# Helical minibinder variants against a bacterial DUF1579 domain-containing protein

Target sequence: MNEFDFLHGSWGVANRRLTAPLGSGPATWTEFPGHAVVRPLFGGAGNIDEITFPTLGRQGVTLRLFDRETECWSIHWSDSRTGRLDPPVVGGFTRDRGDFHGEDTYDGRPIGVHFTWHRLGPDTARWEQEFSSDGGRTWELNWTMDFTRSGCAGA

Starting binder sequence: MTEKERLQQQIRQAKEAIAIMERIVRNAEDRRINPPYAKALVRQLKKMIREVQRKLRELEAAE

The site on this DUF1579 protein combines nonpolar strand residues, including L41, I48, V61, L63 and L65, with loops carrying F42 and the stretch from T82 to P88. The 63-residue binder lays two helices across it. Every structure and every effect on binding described here is computed, not measured.

## M48I

What happens when binder M48, in helix 2, becomes isoleucine?

Prediction: M48I underperforms the starting design by a wide margin in silico. Methionine lies against target F42 and L65, whereas isoleucine reaches only F42. Binder L45 also loses target L65, and binder V52 loses target F42. Helix 1 gains contacts, but these apparently cannot replace the packing around the long, flexible methionine.

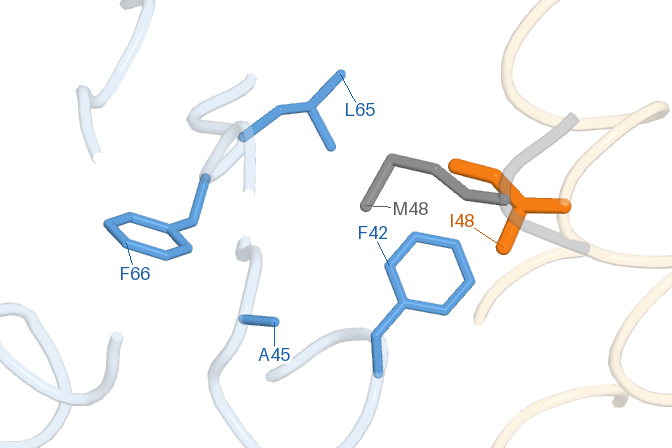
Binder M48I with the old side chain in gray, the new one in orange, and target F42, A45, L65 and F66 in blue. Only one of the repeated predictions is pictured each time, with dashes for its possible hydrogen bonds; the text counts only contacts that most of the models share.

## L45T and V52F

How does the binder fare with L45T and V52F together?

Prediction: The pair is predicted to bind far more weakly than the start. In helix 2, L45 contacts target F42, L63 and L65, and V52 contacts F42. The variant cannot be placed reliably. Threonine may underfill a greasy patch, or phenylalanine may crowd it, but their effects are not separated here.

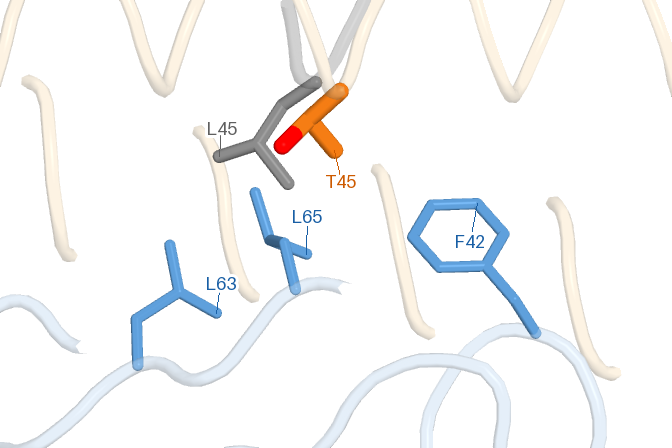
L45T, overlaid on the earlier design's pose, with target F42, L63 and L65.

## L45F

What about phenylalanine at binder position 45?

Prediction: L45F is a much poorer predicted binder than the start, and its position on the target is uncertain. The space between target F42, L63 and L65 probably suits leucine's shape better than a broad, rigid ring.

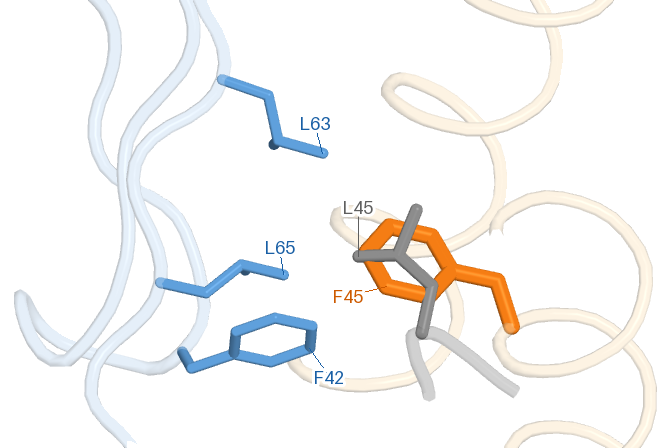
L45F beside target F42, L63 and L65.

## R31S

What does shortening binder R31 to serine do?

Prediction: R31S falls far below the start in silico. The helix 1 arginine hydrogen-bonds to the backbone of target T82. Serine is probably too short to do so, although the variant yields no dependable structure to confirm this.

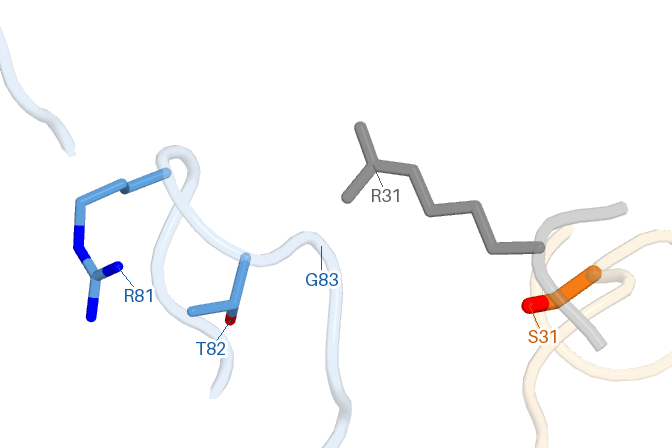
R31S, superimposed on the earlier design's pose, with target R81, T82 and G83.

## M21I and L41A

What follows from pairing M21I in helix 1 with L41A in helix 2?

Prediction: This variant is predicted to bind much more tightly and becomes the best design so far, so both changes carry forward. Binder M21 rests on target L63 and L85, and binder L41 on target L63 and H76. Their replacements only graze this surface, while binder K47 gains a salt bridge to target E69. Shorter side chains may let the helices settle more comfortably, but neither change can be credited alone.

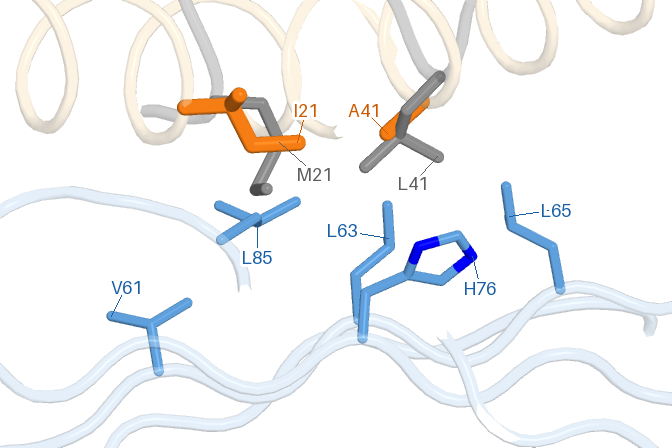
Binder L41A and M21I with target V61, L63, L65, H76 and L85.

## Q13I

How does isoleucine do in place of binder Q13, in helix 1?

Prediction: Q13I is a far poorer predicted binder than the best design so far. Glutamine brushes target P40 and L41. Isoleucine sits more firmly against that leucine, and binder E16 gains a salt bridge to target R39. These added contacts do not explain the decline.

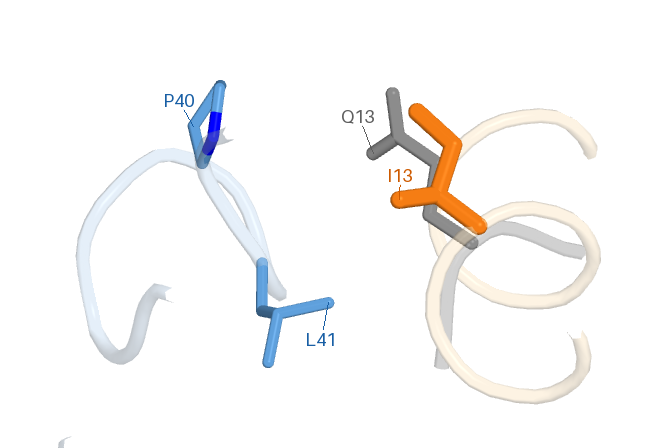
Q13I next to target P40 and L41.

## Q13W and V25T

What if helix 1 takes Q13W and V25T instead?

Prediction: The pair performs about level with the best design so far in silico and is not kept. Tryptophan leans on target P40, while threonine skims target G83, as valine does, and also L85. A new salt bridge from binder R23 to target E50 may offset the contact lost between binder I24 and target S78.

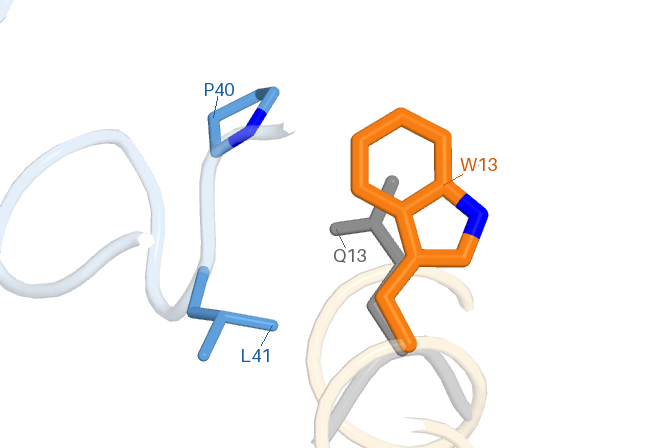
Q13W with target P40 and L41.

## A14I

What is the effect of replacing binder A14 with isoleucine?

Prediction: A14I is predicted to bind far more weakly, and no trustworthy arrangement emerges. This helix 1 alanine sits directly against target F42, where there is probably little room for more than a methyl group.

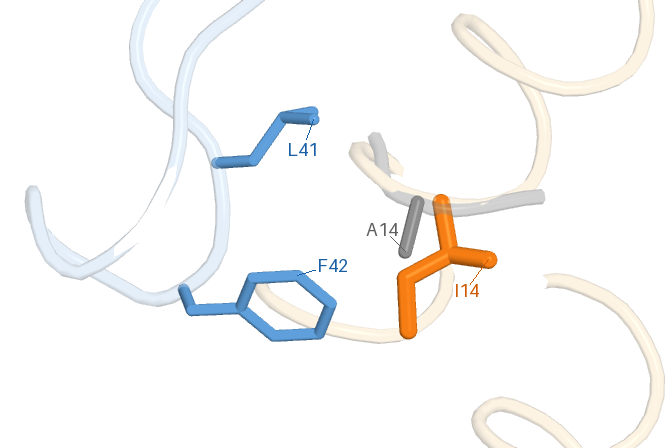
A14I beside target L41 and F42.

## I49L

Does it matter whether binder position 49, in helix 2, is isoleucine or leucine?

Prediction: I49L outperforms the best design so far in silico and carries forward with M21I and L41A. Isoleucine presses on target F42, while leucine touches it only lightly. Binder R31 regains its hydrogen bond to the target T82 backbone, though binder I24 and K47 lose target S78 and E69, respectively. Moving the side chain's branch away from the backbone may ease the fit near F42 and favor the helix.

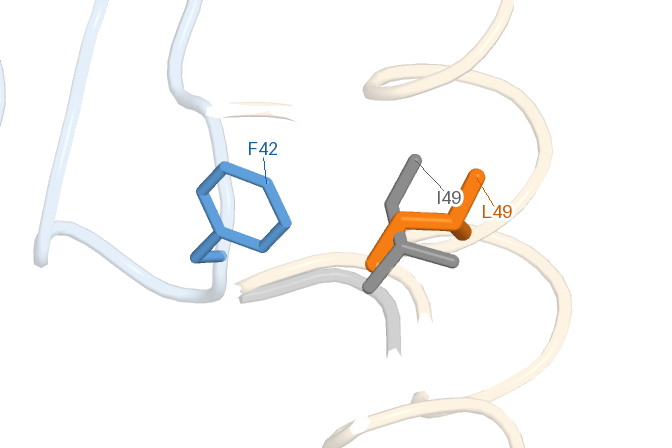
I49L with target F42.

## V52I

What does one more carbon at binder position 52 do?

Prediction: V52I is predicted to bind about as tightly, so valine stays. Both side chains meet target F42, suggesting that the position tolerates a little extra bulk without benefiting from it.

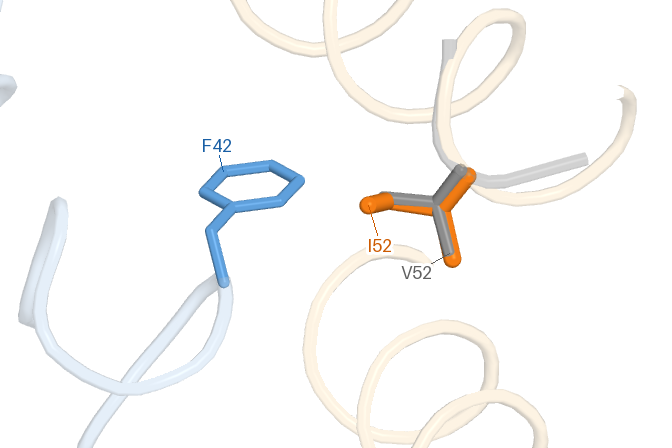
V52I alongside target F42.

## A38I

How does the design respond to A38I in helix 2?

Prediction: A38I is a poorer predicted binder than the best design so far. Alanine nestles against target L85, yet the larger isoleucine hardly touches it. Binder I24 trades target R84 for V61, and binder A41 gains target H76, which suggests that the added bulk shifts the binder's seating.

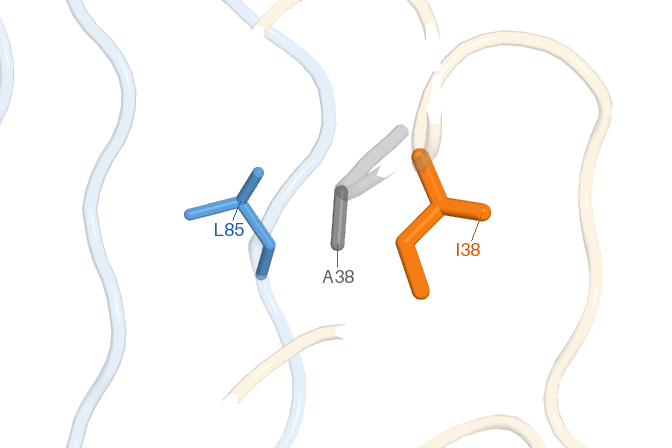
A38I with target L85.

## A14I and I20K

What happens when A14I is combined with I20K in helix 1?

Prediction: The pair underperforms heavily in silico and has no well-defined placement. Before the changes, binder A14 contacts target F42, and binder I20 covers target I48 and V61. Lysine would bring a charge to a nonpolar patch, but A14I alone causes a large drop on an earlier design, so the part played by I20K is unknown.

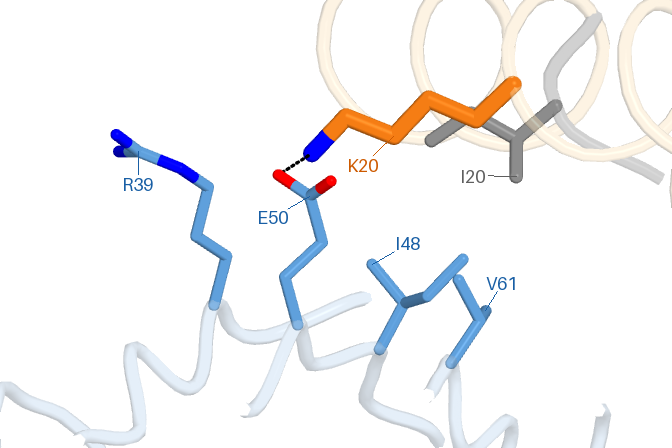
I20K with target R39, I48, E50 and V61.

## Q13Y

How does tyrosine fare at binder position 13?

Prediction: Q13Y is a comparable predicted binder and is not adopted. Like glutamine, tyrosine only skirts target P40 and L41, adding a light touch on R39. Since tyrosine and tryptophan (alongside V25T) are tolerated, isoleucine's trouble here may lie in its branching near the backbone.

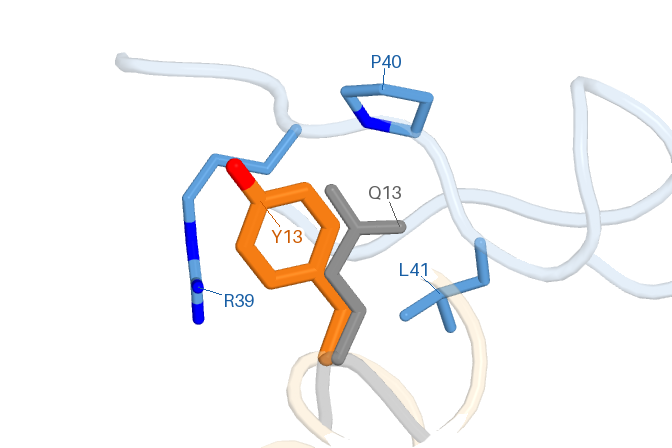
Q13Y near target R39, P40 and L41.

## Q10E

What does a negative charge do at binder position 10, in helix 1?

Prediction: Q10E leaves predicted binding essentially unchanged, and glutamine stays. Both residues lie against target F42, probably through the short hydrocarbon stem they share.

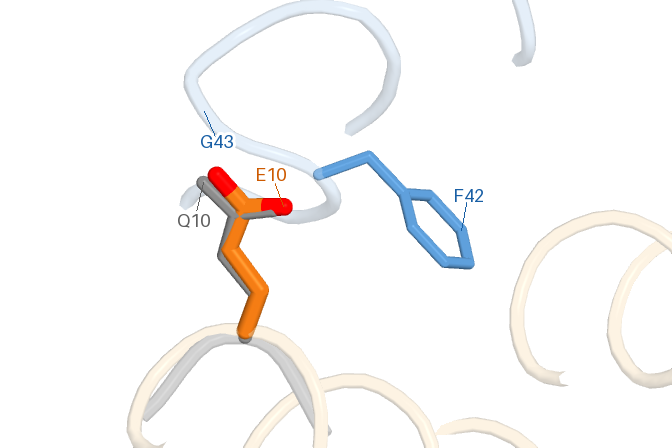
Q10E with target F42 and G43.

## A14Y and A17F

What if binder A14 and A17 both become aromatic?

Prediction: With A14Y and A17F, the design is predicted to bind much more weakly. Binder A14 faces target F42, and binder A17 faces target L41 and I48. The variant has no reliable docked position. Large rings may hold helix 1 off the surface, though neither change is tested alone.

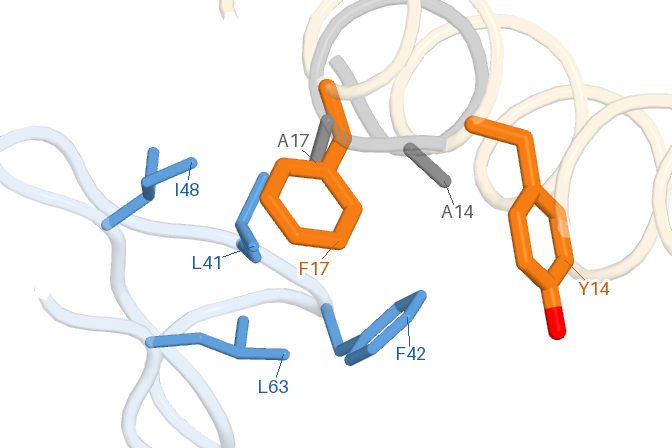
A17F and A14Y with target L41, F42, I48 and L63.

## A38I and V52F

How do A38I and V52F behave together in helix 2?

Prediction: This is a far poorer predicted binder than the best design so far. Binder A38 and V52 contact target L85 and F42, respectively, but their replacements cannot be located with confidence. The drop exceeds that of A38I alone, suggesting that phenylalanine adds a penalty, perhaps by crowding F42.

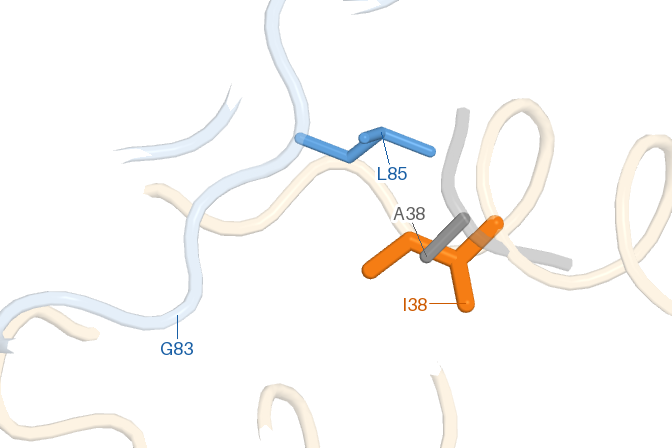
A38I with target G83 and L85.

## The overall best design

The best design carries M21I, L41A and I49L. It is predicted to bind far more tightly than the start, with a confidently modelled interface.

Final sequence: MTEKERLQQQIRQAKEAIAIIERIVRNAEDRRINPPYAKAAVRQLKKMLREVQRKLRELEAAE

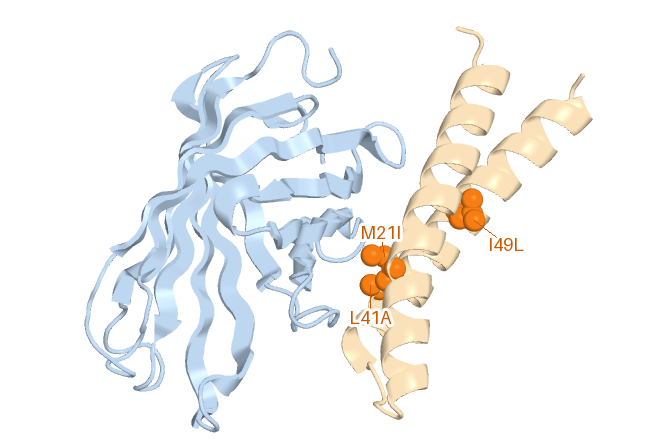
The whole final complex, with the target in pale blue, the binder in pale orange and the side chains changed by M21I, L41A and I49L as orange spheres.

## What this target wants

The predictions favor a close, mostly nonpolar fit. Binder Q10, A14, L45, M48 and V52 surround target F42, with L45 also reaching target L63, and Q44, L45 and M48 reaching target L65. Binder A17 and I20 cover the patch formed by target L41, I48 and V61. Along the target's T82 to P88 loop, binder I24, Y37 and A38 provide packing, and R31 provides a hydrogen bond to the backbone.

On the binder, the predictions favor alanine at 14 and 38, and possibly at 17, with leucine at 45 and 49, methionine at 48, arginine at 31, and I21 paired with A41. Positions 10, 13 and 52 allow some variation. They argue against isoleucine at 13, 14, 38 or 48, phenylalanine at 45 and probably 52, and serine at 31. Extra contact is not always an advantage, since the favored changes at 21, 41 and 49 all touch the target more lightly than the residues they replace.